The binder covers a mostly helical face of a DUF2218 domain-containing protein from Chloroflexota. Tryptophan, histidine, methionine and phenylalanine side chains lie on this surface, with lysines and arginines around them. The binder is a helical minibinder of 92 residues. All structures and binding effects described here are computed, and none has been tested by experiment.

Target sequence: METNVLTAEATVATANASKIMKWLCGHFKMKVPAEYNDVSGHVNFPFGVCTMTATDTALLIRVQAPDAESFERVKLVVSDHLERFGRKEALTVVWQN

Starting binder sequence: MSAEELIEAVRSAKTKREASAALRRILEEMRRLLARIKAEGDREDMRDFLRLANFAFDFLRDNPDLPDGDEIMDALVAIMGDKSREIYRALQ

Co-folded model of the target and the binder:
């Protein structure tokens, strides 16, 4: 029996995608493994994985987790922090499965 | 200047410019603490480093209109690096 991985994606429109991504990844890097550069980021939480791509117009986000509880947790952690760091622009995260 | 005094200077700032200046002093203290942690490994220095880091992140995140806020956040992220995770784990 194969285990399903739950995934969701979001596209956050912003001209400051790389900056926001680096702030997020830098913050998370305090406590969990994270790697990033100007265009991509990868964060390994105990409950899931978040990957990000920064374009000139958007931050593209993908999260994945092994079960429903972890999935809701990784979505909440990422969206809460992103929306707080993006408050000046009133950024919001809408997840699409 | 102690971590608590540095944090209080930000909290009691009367203007946004004063708050930004106080945050820059937090960054300077964080750099000094890192050098001492590398040389001596003192656990109180580690605790102060994380206290200052967490406070600065939260304050900058919650106050997006601070003068030079983005620049200060960029500097904070640069100070954090891989050492902050080592410090966090050491205190767990």
């Amino acid at each position: 029996m194969e285990t399903n991985v739950l995934t969701a994606e979001a596209t956050v429109a912003t001209a400051n995608a790389s900056k926001i991504m680096k702030w997020l990844c830098g913050h998370f890097k305090m406590k969990v493994p994270a790697e990033y550069n100007d265009v991509s980021g990868h964060v390994n939480f105990p409950f899931g994985v978040c990957t990000m791509t920064a374009t000139d117009t958007a931050l593209l986000i993908r999260v994945q987790a092994p079960d429903a509880e972890s999935f809701e947790r990784v979505k909440l952690v990422v969206s809460d922090h992103l929306e707080r760091f993006g408050r000046k622009e009133a950024l919001t995260v809408v997840w699409q499965n | 200047m102690s971590a608590e005094e540095l944090i209080e200077a930000v909290r009691s700032a009367k203007t946004k410019r004063e708050a930004s200046a106080a945050l820059r002093r937090i960054l300077e203290e964080m750099r000094r603490l890192l050098a001492r942690i590398k040389a001596e490994g003192d656990r109180e220095d580690m605790r102060d480093f994380l206290r200052l880091a967490n406070f600065a992140f939260d304050f900058l995140r919650d106050n997006p209109d601070l003068p030079d806020g983005d620049e200060i956040m960029d500097a904070l992220v640069a100070i954090m690096g891989d050492k902050s995770r080592e410090i966090y784990r050491a205190l767990q």

At the outset, the binder's third and fourth helices cover the target's W23, H27, M30 and F85, while its fifth meets the stretch from K29 to P33. Each variant is built on and compared with the template, the best design so far.

For the D70V and V77T variant, the predicted binding affinity declines sharply. In the template, both binder residues rest against the target's W23 from the fourth helix, and D70 forms a salt bridge with the target's K19. Valine cannot pair with lysine, and threonine makes a nonpolar contact more polar. Either could matter, but the variant has no reliable modelled pose to inspect.

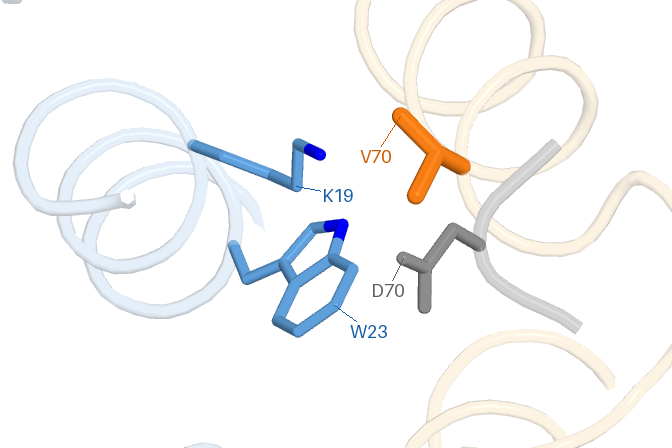
D70V beside the target's K19 and W23, with the old side chain gray, the new one orange and target residues blue. Throughout, dashed lines are the polar contacts of just the one model drawn; only those that persist from model to model count as bonds in the text.

As for S20D, the binder is predicted to end up binding about as well as before. Neither serine nor aspartate at this second-helix position makes steady contact with the target, and the template stays.

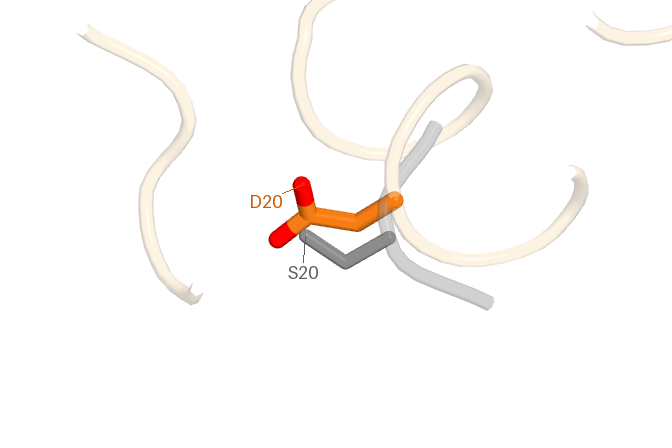
S20D, with no target residue close enough to draw.

With D58E and L76V, this binder is expected to grip the target better. Position 58, in the third helix, goes from no steady contact to grazing the target's H27, perhaps through glutamate's longer reach. Position 76, in the fourth, has no steady contact either way. The binder's F57 also gains contact with the target's G26. Neither replacement can be credited alone, and both enter the template.

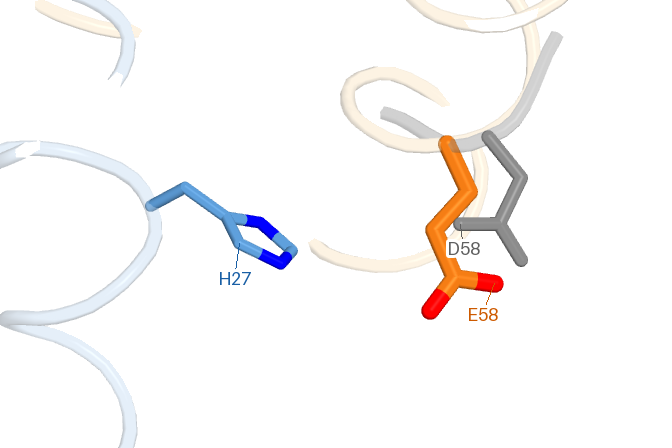
D58E beside the target's H27.

For the L50K and S84A variant, the modelled affinity falls. The third-helix lysine lies against the target's M30, which leucine only brushed, while the fifth-helix alanine loses serine's faint contact with the target's K29. The binder's N54 gains a hydrogen bond and E58 a salt bridge, both to the target's K31, but F57 leaves the target's F85. That lost aromatic packing may outweigh the polar gains.

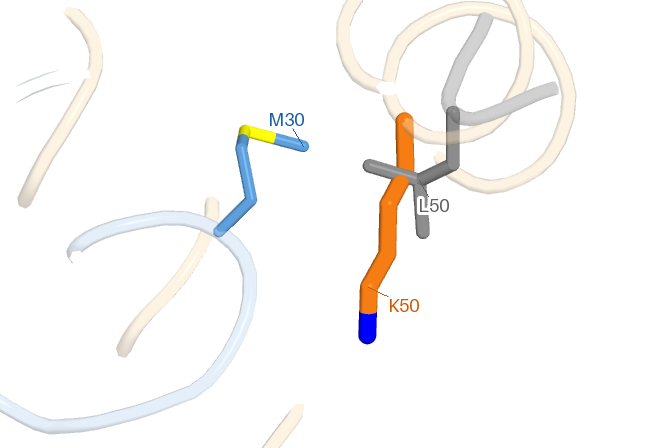
L50K beside the target's M30.

As for F57L and R61K, the binder ends up with weaker predicted binding. From the third helix, F57 spans the target's G26, H27, M30 and F85, whereas the smaller leucine reaches only H27. Lysine at 61 behaves like arginine, touching the target's R84 and F85 while holding a positive charge near R84. The shrunken contact at 57 is the likelier cost, and the binder's E58 gaining a salt bridge to that arginine does not rescue the variant.

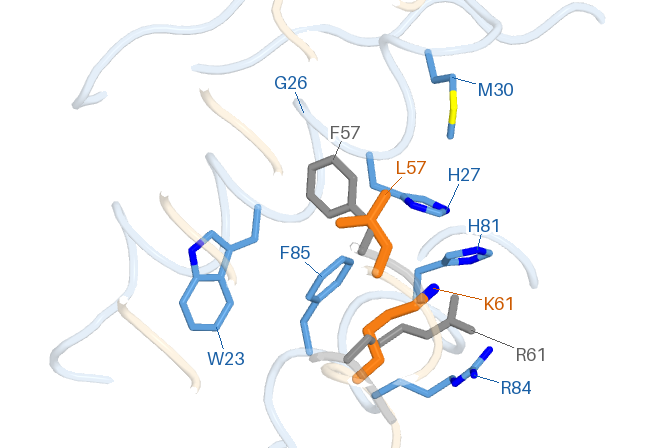
F57L and R61K among the target's W23, G26, H27, M30, H81, R84 and F85.

With F57E and R85E, this binder grips the target worse in the prediction. Glutamate at 57 hydrogen-bonds to the target's H27 and still touches its F85, but gives up G26 and M30. In the binder's fifth helix, position 85 loses its light contacts with the target's K29, V32 and P33. A charge probably suits the largely nonpolar surroundings of 57 poorly, though either replacement could contribute.

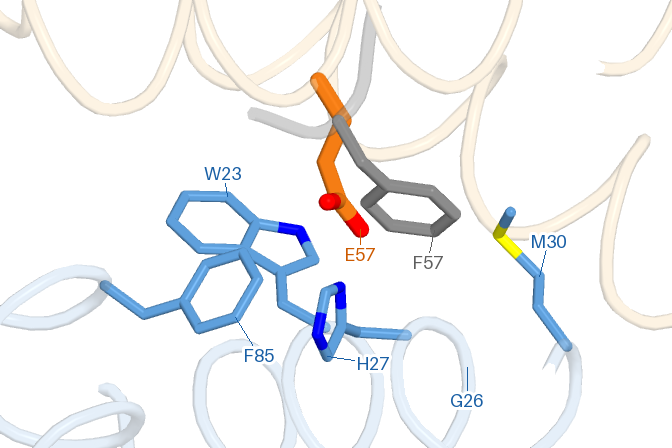
F57E among the target's W23, G26, H27, M30 and F85.

For the R61M variant, the computed affinity improves. Methionine keeps arginine's packing against the target's R84 and F85 without placing a positive charge beside R84. The binder's E58 now forms a salt bridge with that arginine, although F57 slips off the target's G26. Relief of charge repulsion with the packing preserved is a plausible explanation, and M61 joins the template.

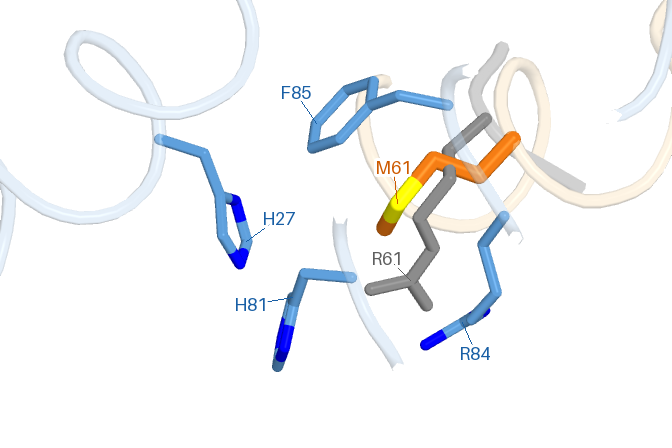
R61M near the target's H27, H81, R84 and F85.

As for F57Y and R85E, the binder is expected to end up binding worse. Tyrosine keeps phenylalanine's contacts, adds the target's G26 and hydrogen-bonds to the target backbone at W23 and H27. The binder's position 85 trades the target's V32 for K29 while keeping P33, and its V77 gains the target's Y36. These contacts do not explain the decline. Burying a hydroxyl can be costly, but R85E may equally be responsible.

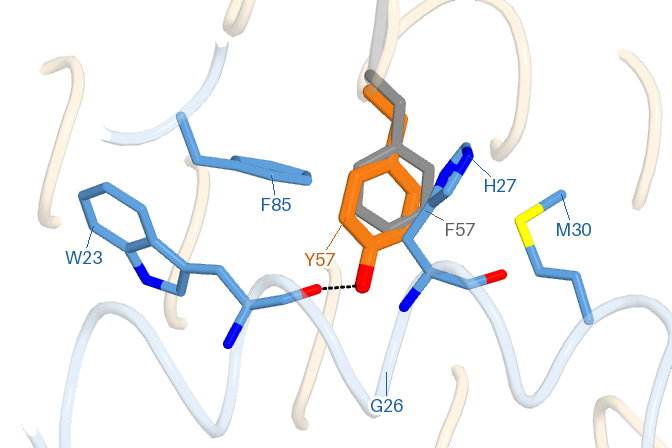
F57Y among the target's W23, G26, H27, M30 and F85.

With M73I and A75V, both in the fourth helix, this binder's predicted grip weakens. Isoleucine touches the target's W23 and F85 just as methionine does, and position 75 has no steady contact either way. Elsewhere, the binder's M61 gains the target's H81 and D62 gains a backbone hydrogen bond to the target's R87, while P64 loses the target's K88. The cause is unclear, although both new side chains are beta-branched and may sit less comfortably in a helix.

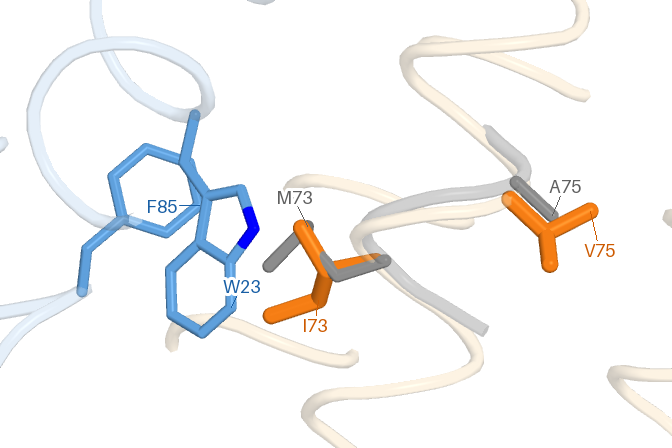
M73I and A75V, with the target's W23 and F85.

For the D70M and M73Y variant, the predicted affinity drops steeply. The template's D70 pairs with the target's K19 and K88 and leans on its W23, while M73 lies against the target's W23 and F85. Methionine cannot make those salt bridges, and tyrosine may crowd the two rings. No dependable pose emerges, so both explanations remain inferences.

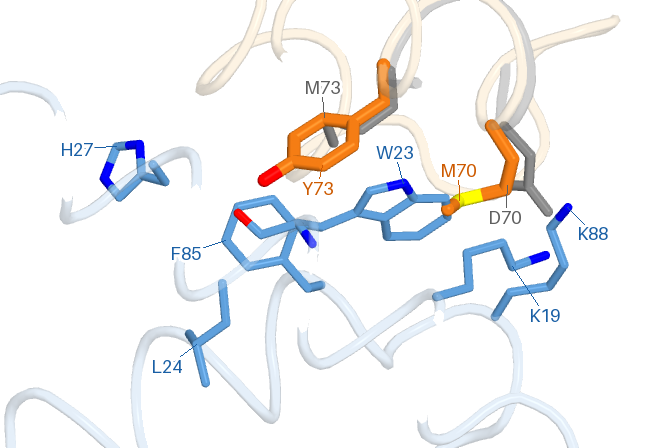
D70M and M73Y laid onto the template's pose, near the target's K19, W23, L24, H27, F85 and K88.

As for M61Q, the binder ends up binding worse in the model. Glutamine retains the packing on the target's R84 and F85, and adds a hydrogen bond to R84 and a backbone one to R87. However, the binder's D62 loses its salt bridge to the target's R84. That loss, or a polar amide beside a phenyl ring, may cost more than the new bonds return.

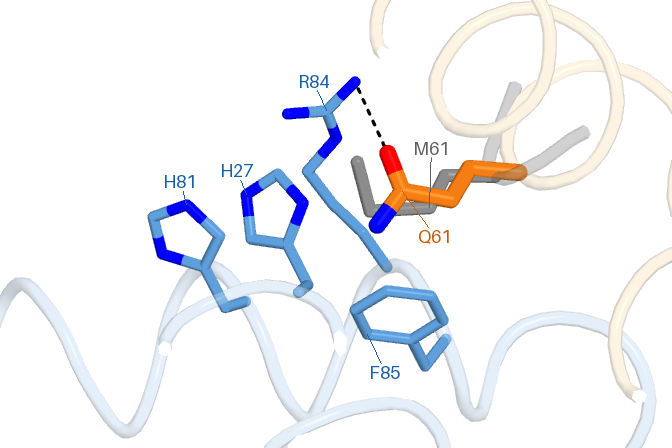
M61Q near the target's H27, H81, R84 and F85.

With N54E and S84G, this binder is predicted to grip the target better. Position 54, in the third helix, skims the target's H27 and M30 before and after. Glycine at 84 keeps a faint contact with the target's M30 and loses one with K29. The contacts offer little explanation, although extra negative charge may suit this lysine-rich region. Both replacements are carried forward.

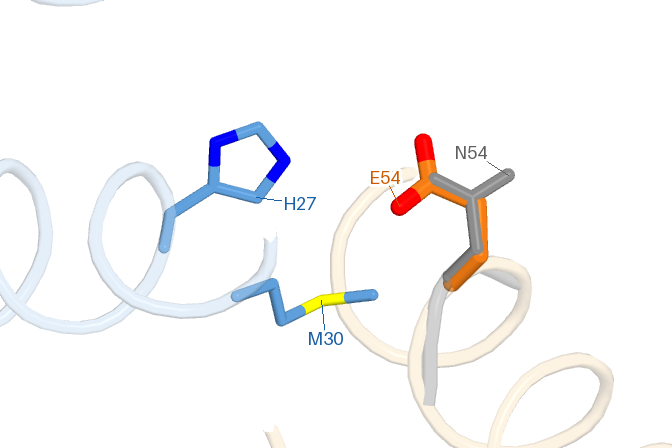
N54E beside the target's H27 and M30.

For the S20D and A75S variant, the computed affinity holds steady. Neither binder position has a lasting contact with the target before or after, and the template is unchanged.

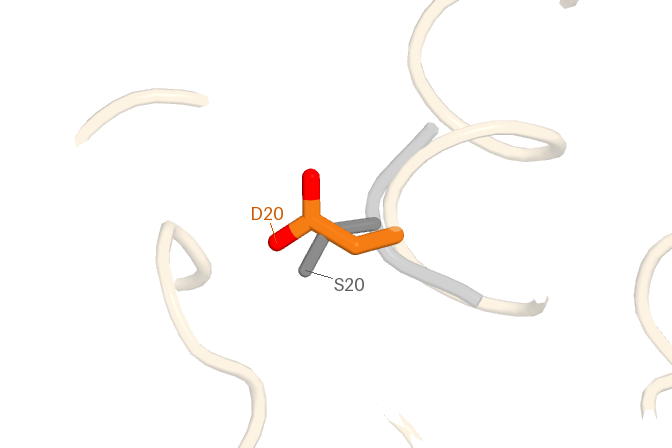
S20D, with no target residue within drawing range.

As for M61F, the binder is predicted to end up binding far worse. The ring keeps methionine's contacts with the target's R84 and F85 and reaches H27, and a backbone hydrogen bond to R87 appears. Meanwhile the binder's F57 loses the target's F85. A rigid, bulky ring seems to crowd its neighbour, so being nonpolar is apparently not enough at 61.

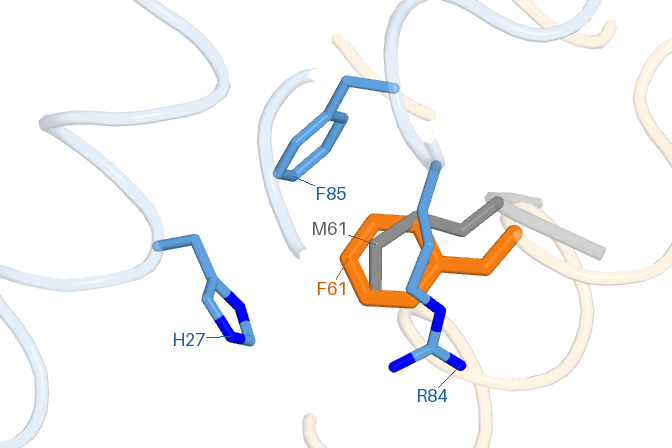
M61F beside the target's H27, R84 and F85.

With K14R and D68E, this binder's expected grip stays about the same. Both replacements preserve charge, and both lie in binder loops without steady target contact.

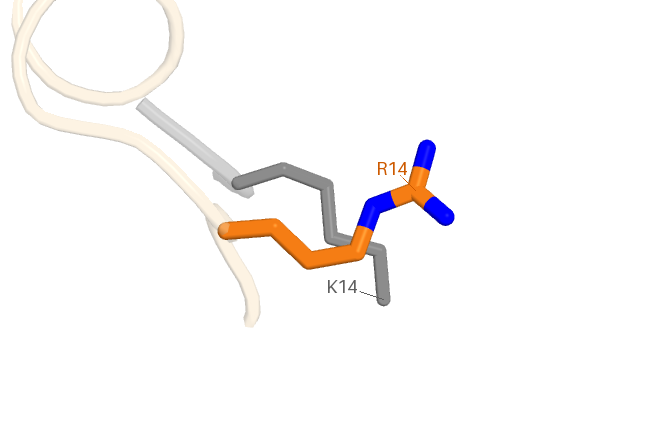
K14R, with no target residue near enough to show.

For the D48A and R85F variant, the modelled affinity is essentially unchanged. Position 48, in the third helix, makes no steady contact. The binder's R85 lies on the target's M30, V32 and P33 and hydrogen-bonds to the V32 backbone. Phenylalanine instead covers the target's K29, K31, V32 and P33, with a backbone-to-backbone hydrogen bond to K29, and the binder's F57 regains the target's G26. The exchange looks roughly even and is not kept.

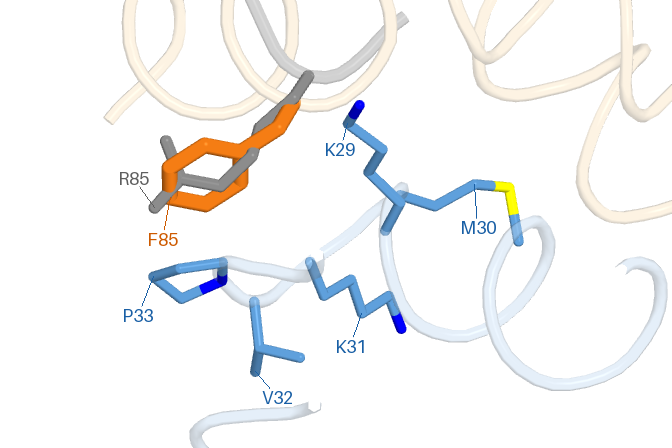
R85F against the target's K29, M30, K31, V32 and P33.

As for A35E and R85F, the binder again ends up with about the same predicted binding. Position 35, in the second helix, has no steady contact. Phenylalanine covers the same target residues, here without the hydrogen bond, and the binder's M61 picks up the target's H81. The ring's packing seems able to stand in for arginine's contacts.

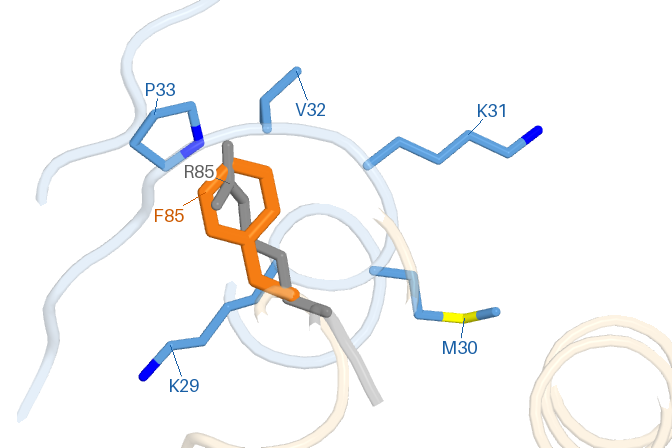
R85F alongside the target's K29, M30, K31, V32 and P33.

With E28D and A75S, this binder is computed to grip the target about as before. Neither position, in the second and fourth helices respectively, engages the target steadily.

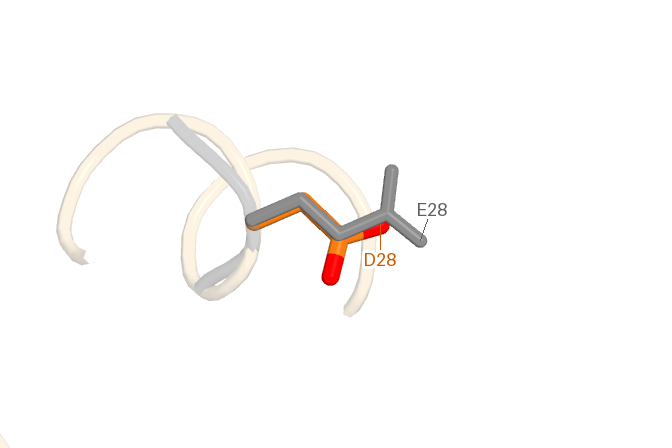
E28D, with no target residue close enough to appear.

For the S20D variant, now on the updated template, the predicted affinity holds steady. Position 20 still makes no steady contact, and a new touch between the binder's M61 and the target's H81 brings no clear benefit.

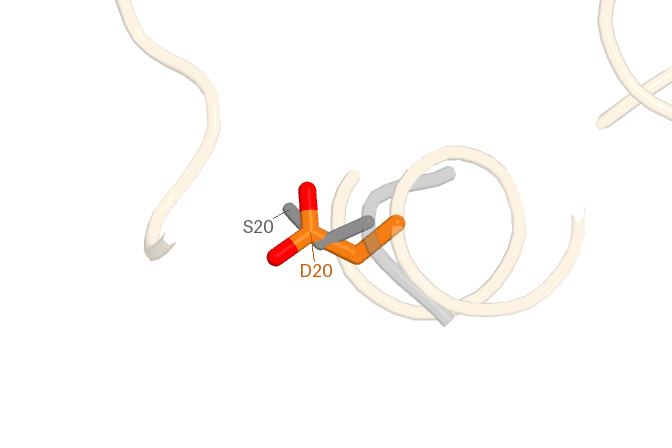
S20D, again with no target residue close enough to draw.

The best design overall is the template carrying N54E, D58E, R61M, L76V and S84G. It has a confidently modelled interface and is predicted to bind far better than the starting binder.

Final binder sequence: MSAEELIEAVRSAKTKREASAALRRILEEMRRLLARIKAEGDREDMRDFLRLAEFAFEFLMDNPDLPDGDEIMDAVVAIMGDKGREIYRALQ

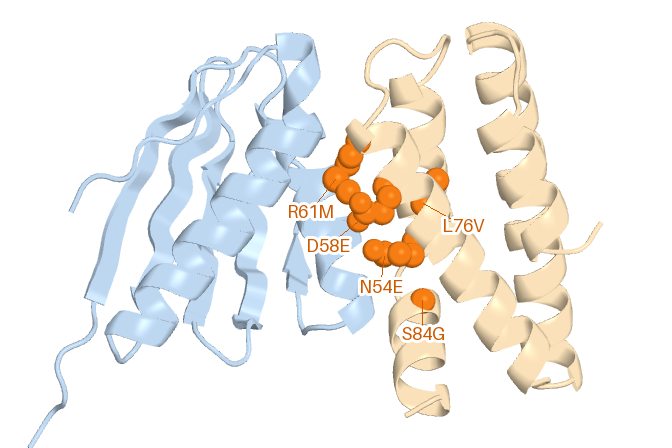
The whole final complex, with the target pale blue, the binder pale orange and side chains that differ from the start as orange spheres.

Against this target, the predictions favor a nonpolar core bordered by acidic side chains. The binder's F57 covers the target's H27, M30 and F85, while M73, V77 and M80 extend the packing across the target's W23, F85 and M30. Phenylalanine at 57 and methionine at 73 look worth keeping, although their alternatives come only in paired replacements. The clearest evidence is at binder position 61, where flexible, uncharged methionine is preferred to positive arginine, polar glutamine and especially bulky phenylalanine.

Around that core, the favored design pairs the binder's E58 with the target's R84, D62 with R84 and R87, D70 with K19 and K88, and D82 with K29, while its D74 hydrogen-bonds to the target's W23. Both variants lacking D70 lose a credible pose, though each carries a second replacement. At the edges, the binder's P64 and Y88 rest on the target's K88 and K31, and binder position 85 accepts arginine or phenylalanine, with glutamate seen only in variants predicted to be weaker. The predictions argue against putting positive charge beside the target's R84, pulling F57 off the target's F85, or trading core packing for extra hydrogen bonds.